Antibody Fv variants against a Hyphomicrobiales CI repressor

The starting design was an antibody Fv that sat across short helices and adjoining loops of the CI repressor from Hyphomicrobiales, using both VH and VL. All structures and binding effects described here were computed, not measured.

Target sequence: MSTEPLPLTLVFKQAGSASELARRLKITPSAVLQWDKVPPTRVLEVERITGVSRHLLRPDIFGARPIEGVSA

Starting design: VH: EVQLVQSGAEVKKPGSSVKVSCKASGYTFTDYAISWVRQAPGQGLEWMGEIDPEDGTAYYAQKFQGRVTITADESTSTAYMELSSLRSEDTAVYYCARPPSSYYDDPSYWGQGTLVTVSS VL: NFMLTQPHSVSESPGKTVTISCTRSSGSITDNSVQWYQQRPGSAPTTVIYRSSNRPSGVPDRFSGSIDSSSNSASLTISGLKTEDEADYYCQSVDTDLDELVFGGGTKLTVL

The two are predicted to dock like this:
């Protein structure tokens, strides 16, 4: 009944930790841990580092994830 | 319970350095950064920088770059802030704090503060 | 760089409600969490609101936090004011360009 897990849970898991993500982004760990959402200016770099889609990170900016594939 | 306990008050002369300690307990020291914040008499709060104890990486506010050194000793769960070339305007209460986390749903926790007085 | 602007002082009578504003000058208030700290004279700050609207354990439910995206501001509301609420209050957020913690200038609350 809960909403889906926050994208940041997946982001930190894929990066290894919030500290590791902060180090790769060259920003402070405390800044990363105070995100409620990935800031607009960081979305593409976070996607590159973690593989988490920009459409999951910020659907309000990038829209819903396109359906991929070539079935039917 | 999360506790941050700081070293005692200091009186320093201009041009000298001060090193304040902050011993953490009640949580895994390497899981959270430690920030340093100061407050001059009658003034607001001013962030100085922080340390990531996991790998020892320190981050500094632009205002303090070159004068402050922040370190951590994982074996004693203690962070340190050293401020050099002290001036009278460095008279302040210096706090360590564990920053808040939206991700972990944790508030910040603050040390009791360390008064550093710089007087000639 | 951005600023968090708070009124310098507010006052209100016991039992009444006060709201302290915190306006972010650039960037969105909604992208980063906002914390509120209470500091009584001679004491360290303590958290009364974190993650914009959450209360730590032990903070009375008469303290509440909110965000208004249209004015790009956060608010701390204290209802049922008590004399013990007299303190300085600071909001805090993050500057994503400089990656620094930023504090508001502080608001002195007087309970008359």
């Amino acid at each position: 009944m809960s909403t889906e897990p926050l994208p940041l849970t997946l982001v930190f898991k894929q990066a290894g930790s919030a500290s590791e993500l902060a180090r790769r982004l060259k920003i402070t760990p405390s800044a990363v841990l105070q995100w409620d959402k990935v800031p607009p200016t960081r979305v593409l770099e976070v996607e590159r580092i973690t593989g988490v889609s920009r459409h999951l990170l910020r659907p309000d900016i990038f829209g819903a994830r396109p359906i991929e594939g070539v079935s039917a | 319970e999360v506790q941050l306990v700081q070293s005692g008050a200091e009186v320093k002369k201009p041009g000298s350095s001060v090193k304040v300690s902050c011993k953490a307990s009640g949580y895994t020291f390497t899981d959270y950064a430690i920030s340093w914040v100061r407050q001059a008499p009658g003034q607001g709060l001013e962030w100085m920088g922080e340390i990531d104890p996991e790998d020892g990486t320190a981050y500094y506010a632009q205002k303090f770059q070159g004068r402050v050194t922040i370190t951590a000793d994982e074996s004693t769960s203690t962070a340190y802030m050293e401020l050099s070339s002290l001036r009278s305007e460095d008279t302040a209460v210096y706090y360590c704090a564990r920053p808040p986390s939206s991700y972990y749903d944790d508030p910040s926790y603050w040390g009791q503060g360390t008064l550093v007085t710089v007087s000639s | 760089n951005f600023m968090l602007t708070q009124p310098h002082s507010v006052s209100e009578s016991p039992g009444k409600t006060v709201t302290i504003s915190c306006t972010r000058s650039s960037g969105s208030i909604t992208d980063n969490s906002v914390q509120w700290y209470q500091q009584r004279p001679g004491s360290a700050p303590t958290t009364v609101i974190y993650r914009s609207s959450n209360r730590p354990s032990g903070v009375p439910d008469r303290f509440s936090g909110s965000i208004d995206s249209s004015s790009n501001s956060a608010s701390l509301t204290i209802s049922g004011l008590k004399t013990e609420d007299e303190a300085d209050y600071y909001c805090q957020s993050v500057d994503t360009d400089l990656d620094e913690l930023v504090f508001g200038g502080g608001t002195k609350l007087t309970v008359l």

With each chain numbered sequentially, VH Glu50 in CDR-H2 hydrogen-bonded to target Ser30, and VH Tyr59 lay along target Ile27 to Pro29. CDR-H3 covered target Leu33 and reached Phe12. VL Ser33, Gln35 and Gln92 converged on target Gln34, while VL Asp31 and Asp99 formed salt bridges with target Arg58 and Arg42, respectively. Each step made a single mutation in the parent, meaning the best design up to that point.

The first step, VH S102G, was predicted to impair binding. In the parent, this CDR-H3 serine made a backbone hydrogen bond with target Leu33, rested against Gln34 and hydrogen-bonded to Asp36. The glycine variant could not be placed reliably, so its contacts are unknown. Losing the hydroxyl and making the loop more flexible are both plausible costs.

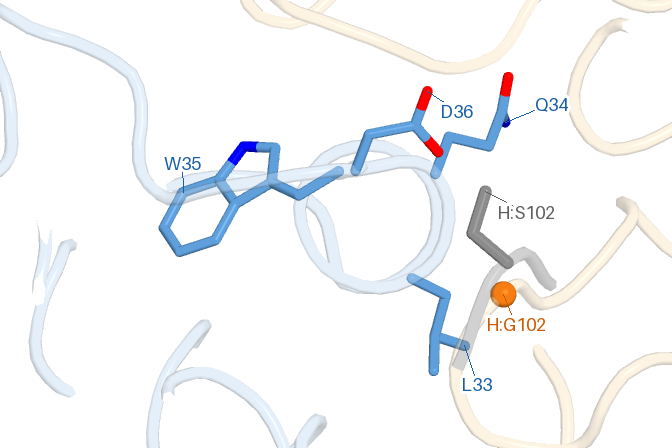
VH S102G is shown with the old side chain in gray, the new residue in orange and target Leu33, Gln34, Trp35 and Asp36 in blue. Dashes in these pictures mark polar contacts in a single prediction; the text counts only contacts that most of the models share.

For VH E50L, the predicted effect was strongly negative. The glutamate had touched target Thr28 and hydrogen-bonded to both the backbone and the side chain of Ser30. No dependable arrangement of the complex emerged with leucine. Its side chain cannot accept hydrogen bonds, so it probably left the polar groups of target Ser30 without a partner.

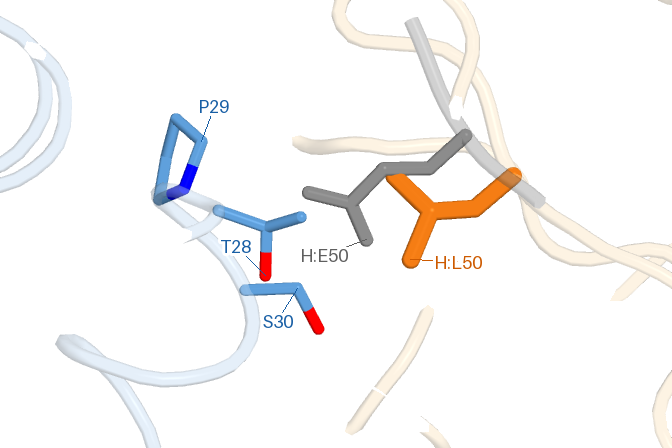
VH E50L is shown beside target Thr28, Pro29 and Ser30.

VH E50R, at the same position, was predicted to bind far worse than the parent. Its placement was also uncertain. Arginine is polar, but it is longer than glutamate, oppositely charged and a hydrogen-bond donor. Taken with leucine, it suggested that target Ser30 calls for an acceptor of the proper reach.

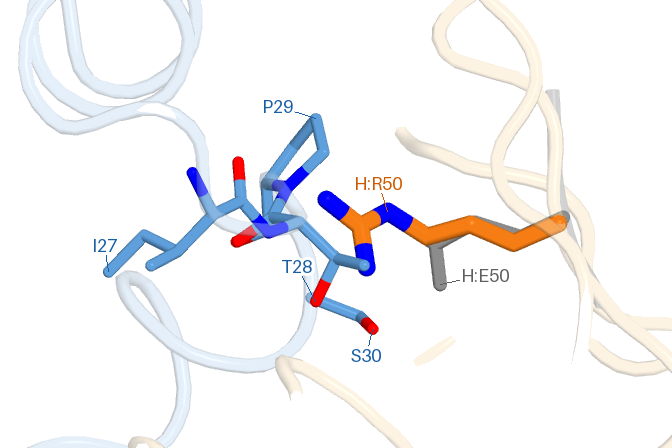
VH E50R is laid onto the parent's pose, next to target Ile27, Thr28, Pro29 and Ser30.

The CDR-L3 mutation VL V94Y was expected to reduce affinity. Valine had fitted against target Ala31 and Gln34, whereas tyrosine kept Ala31, left Gln34 and hydrogen-bonded to Thr28. CDR-H3 gained hydrogen bonds to the target backbone, but VL Asp31 lost its backbone bonds with target Asp36 and Lys37, and VH Tyr59 lost target Ile27. The larger ring may have shifted how the Fv was seated.

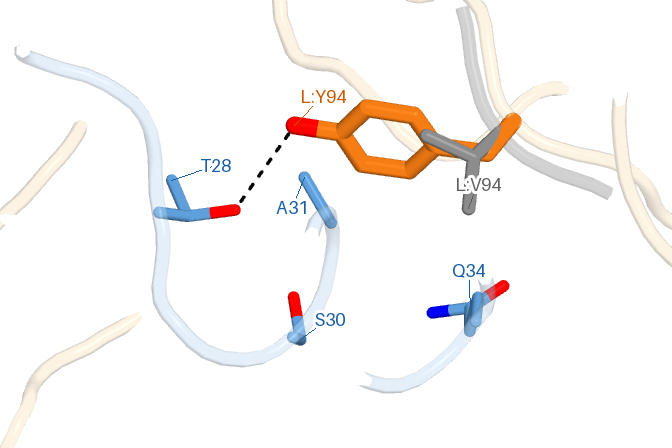
VL V94Y appears with target Thr28, Ser30, Ala31 and Gln34.

VL Q35E was predicted to destabilize the complex. The CDR-L1 glutamine had hydrogen-bonded to target Gln34, which the glutamate only grazed. Hydrogen bonds from VH Ser102 to target Asp36 and from VL Asp31 to target Lys37 also disappeared. Since the side chains have nearly the same shape, the likely causes were the missing amide donor and the cost of a charge within the interface.

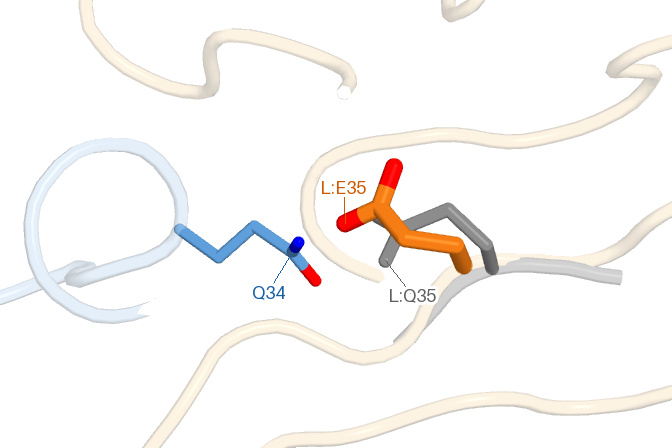
VL Q35E is shown with target Gln34.

VH P99L, in CDR-H3, was predicted to improve binding greatly, and this variant became the parent. Proline had rested on target Ser30, while leucine made only slight contact with Gln34, too little to explain the gain directly. Nearby, VH Pro100 exchanged packing against target Gln34 for a backbone hydrogen bond to it, VH Ser101 met target Leu33, and VH Ser102 gave up target Gln34 and Asp36. VH Glu54 also reached target Arg23. Removing the proline's constraint may have let the loop settle more favorably.

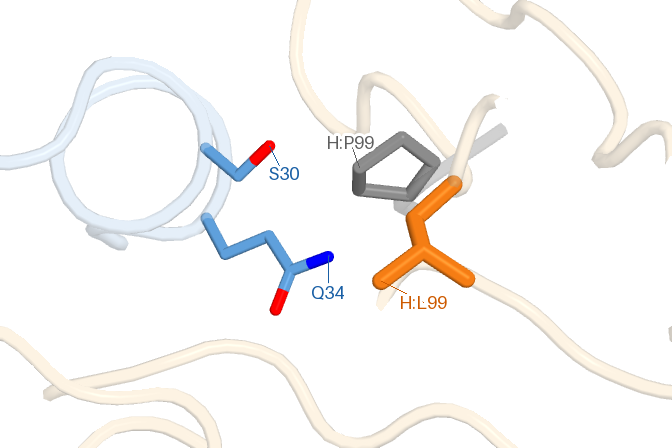
VH P99L is drawn alongside target Ser30 and Gln34.

With VH D55Y, predicted binding was essentially unchanged, and the parent was kept. The CDR-H2 aspartate only brushed target Arg23 in this parent. Tyrosine lay against that arginine and hydrogen-bonded to target Glu20, but VH Asp52 lost its salt bridge to Arg23, VH Glu54 lost its contact there, and VL Val94 came away from target Gln34. The gains and losses apparently cancelled.

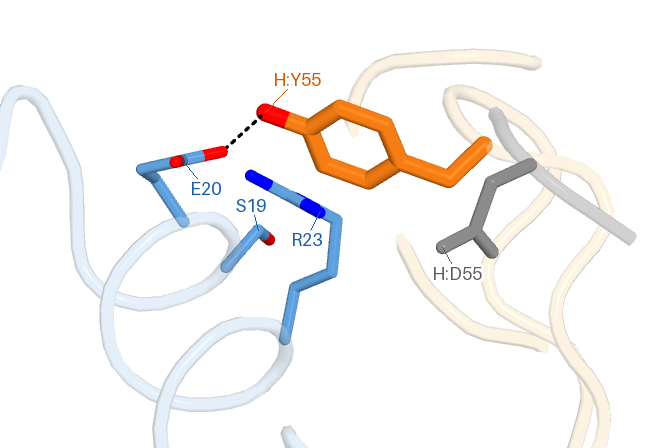
VH D55Y is shown near target Ser19, Glu20 and Arg23.

The predicted effect of VH Y103R was neutral, so it was not carried forward. The CDR-H3 tyrosine had covered target Leu8, Thr9 and Phe12. Arginine kept Phe12, touched Leu33 and formed a salt bridge with target Glu4. Its long aliphatic stem and the new charge pair may have compensated for the aromatic ring.

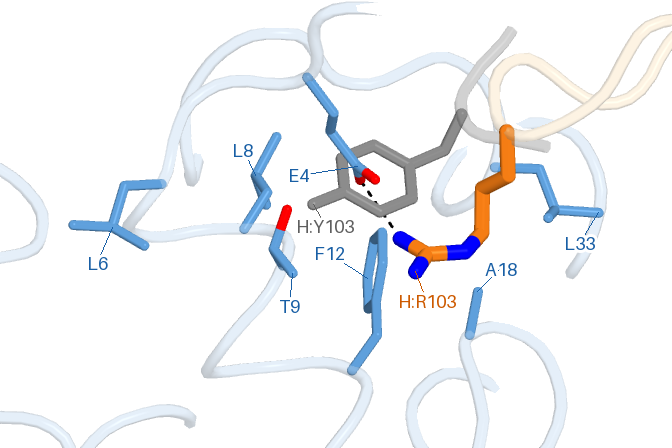
VH Y103R appears among target residues including Glu4, Leu8, Thr9, Phe12 and Leu33.

VL L101Y was predicted to destabilize the complex severely. This CDR-L3 leucine had sat against target Ser30 and Ala31. Tyrosine kept Ser30 but traded Ala31 for packing and a hydrogen bond with Gln34. Other contacts shifted in both directions, and the losses included the backbone bond from VL Asp31 to target Asp36 and the contact of VH Ser101 with target Leu33. As at VL position 94, a bulky ring near the center probably cost more than its hydrogen bond repaid.

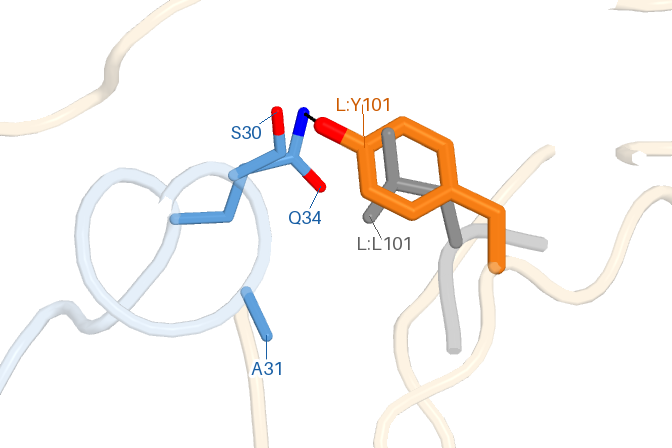
VL L101Y is shown with target Ser30, Ala31 and Gln34.

The next step, VL D99F, gave a variant predicted to bind worse. Like the aspartate, phenylalanine touched target Ile27 and hydrogen-bonded through its backbone to Thr28. It added packing against target Ala31, Trp35 and Arg42, but could not keep the salt bridge with Arg42. The charge pair seemed to be worth more here than the extra nonpolar surface.

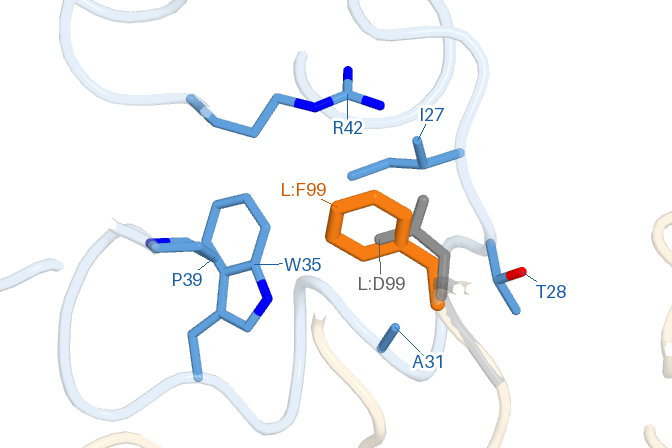
VL D99F is drawn with target Ile27, Thr28, Ala31, Trp35, Pro39 and Arg42.

VH Y59N had a negative predicted effect. Tyrosine had spanned target Ile27, Thr28 and Pro29, and the shorter asparagine no longer reached the proline. Although VH Ala33 picked up a contact with target Pro29, a small amide was presumably a poor substitute for a broad ring lying along this stretch.

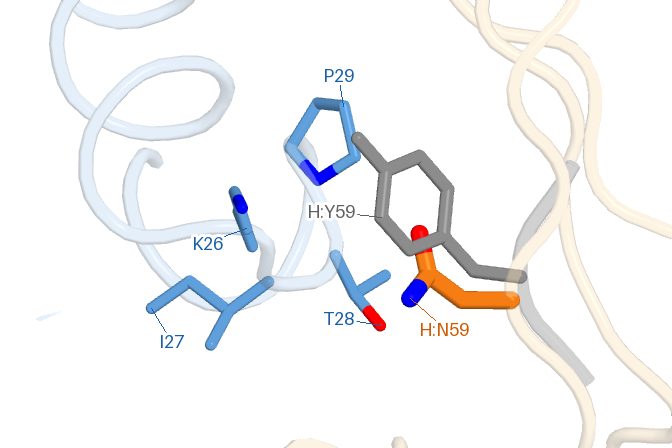
VH Y59N is shown beside target Lys26, Ile27, Thr28 and Pro29.

VL T96N was expected to enhance affinity, and it joined VH P99L in the new parent. Threonine and asparagine both rested on target Pro39, so the local contact did not explain the result. The differences lay in neighboring CDR-L1, where VL Thr30 gained a hydrogen bond to target Lys37 and VL Asp31 lost a salt bridge with that lysine. An indirect adjustment between the loops may have contributed.

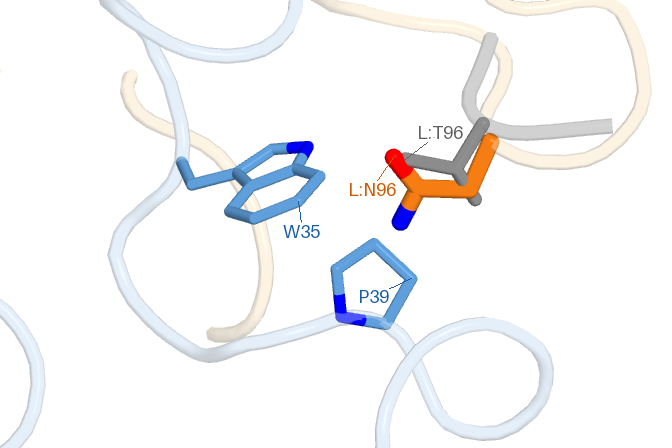
VL T96N appears next to target Trp35 and Pro39.

VH E54D was predicted to bind about as well as this parent and was not retained. The CDR-H2 glutamate had simply leaned on target Arg23, whereas the aspartate formed a salt bridge with it, as did VH Asp55. Such pairs may add little where a flexible arginine is already surrounded by acidic residues and water competes for the charges.

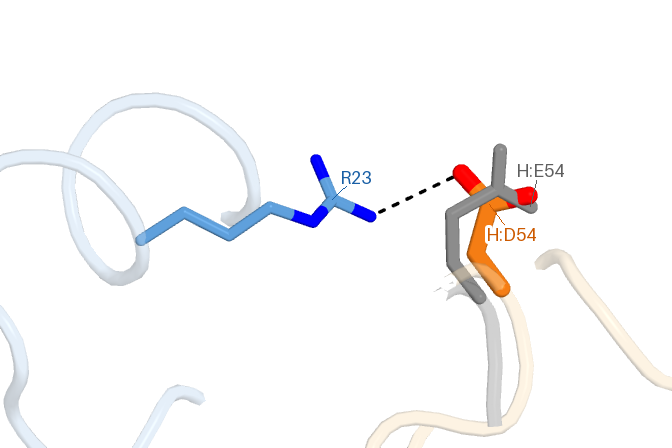
VH E54D is shown with target Arg23.

VH E50L, repeated in the current parent, was again predicted to impair binding sharply. Here the glutamate had lain against target Thr28, Pro29 and Ser30 while keeping its hydrogen bonds to the serine, and the leucine variant once more lacked a trustworthy binding geometry. The mutations carried forward had evidently not made this polar anchor dispensable.

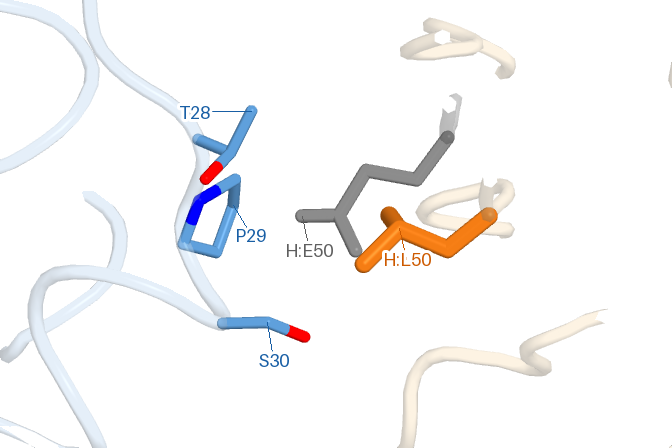
VH E50L is drawn with target Thr28, Pro29 and Ser30.

For VL N96R, the predicted effect was negative. Asparagine had been in contact with target Pro39, while arginine left it and only skimmed Pro40. Both threonine and asparagine had held Pro39, which suggested that a compact side chain fits this spot. A positive charge may also be unwelcome on a target surface bearing Lys37 and Arg42.

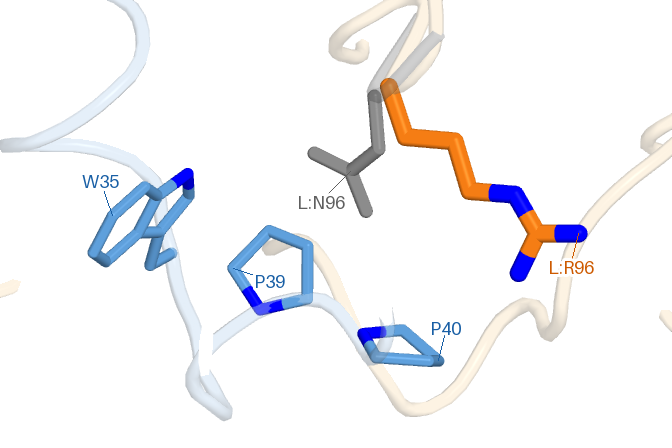
VL N96R is shown near target Trp35, Pro39 and Pro40.

VH Y103F left the expected affinity about the same, and the parent stood. Tyrosine touched target Thr9 and Phe12 in this parent, and phenylalanine kept only Phe12. The hydroxyl and the Thr9 contact therefore seemed to matter little, in line with the earlier arginine variant, which had also preserved the contact with target Phe12.

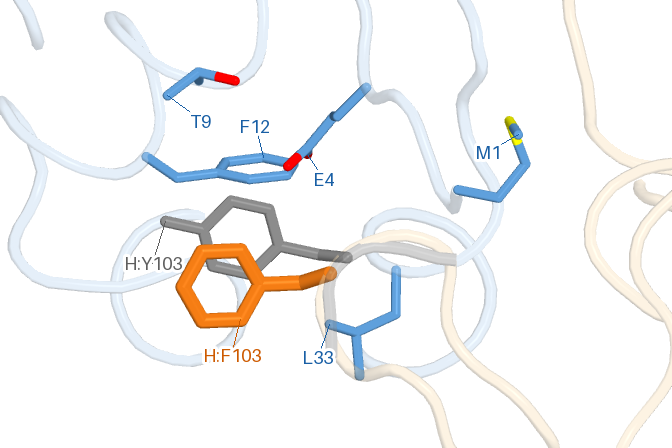
VH Y103F appears with target Met1, Glu4, Thr9, Phe12 and Leu33.

The best design overall carried VH P99L and VL T96N. It was predicted to bind far better than the starting design, and its interface was modelled with confidence.

Final design: VH: EVQLVQSGAEVKKPGSSVKVSCKASGYTFTDYAISWVRQAPGQGLEWMGEIDPEDGTAYYAQKFQGRVTITADESTSTAYMELSSLRSEDTAVYYCARLPSSYYDDPSYWGQGTLVTVSS VL: NFMLTQPHSVSESPGKTVTISCTRSSGSITDNSVQWYQQRPGSAPTTVIYRSSNRPSGVPDRFSGSIDSSSNSASLTISGLKTEDEADYYCQSVDNDLDELVFGGGTKLTVL

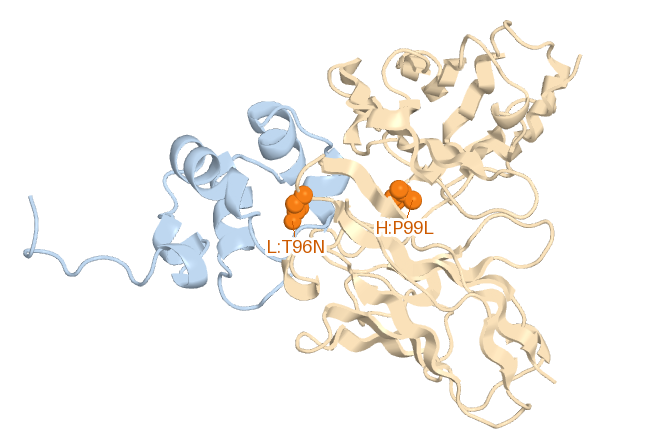
The whole final complex is shown with the target in pale blue, the binder in pale orange and the side chains that differ from the start as orange spheres.

The predictions favored a binder that fitted closely around target Ile27 through Lys37 and gave its polar groups suitable partners. That meant a carboxylate at VH position 50 for target Ser30, a neutral amide at VL position 35 for target Gln34, and an acidic residue at VL position 99 for target Arg42. They also favored the ring of VH Tyr59 over target Ile27 to Pro29, and the modest aliphatic side chains of VL Val94 and Leu101 against target Ala31. In CDR-H3, leucine was much preferred to proline at VH position 99, probably through loop shape, and serine to glycine at VH position 102. Beside target Pro39, asparagine was the best residue tried at VL position 96.

The computed results argued against leucine or arginine at VH position 50, tyrosines near target Ala31, glutamate at VL position 35 and arginine at VL position 96. VH positions 54, 55 and 103 tolerated the substitutions tried, but new salt bridges or hydrogen bonds there brought no predicted gain.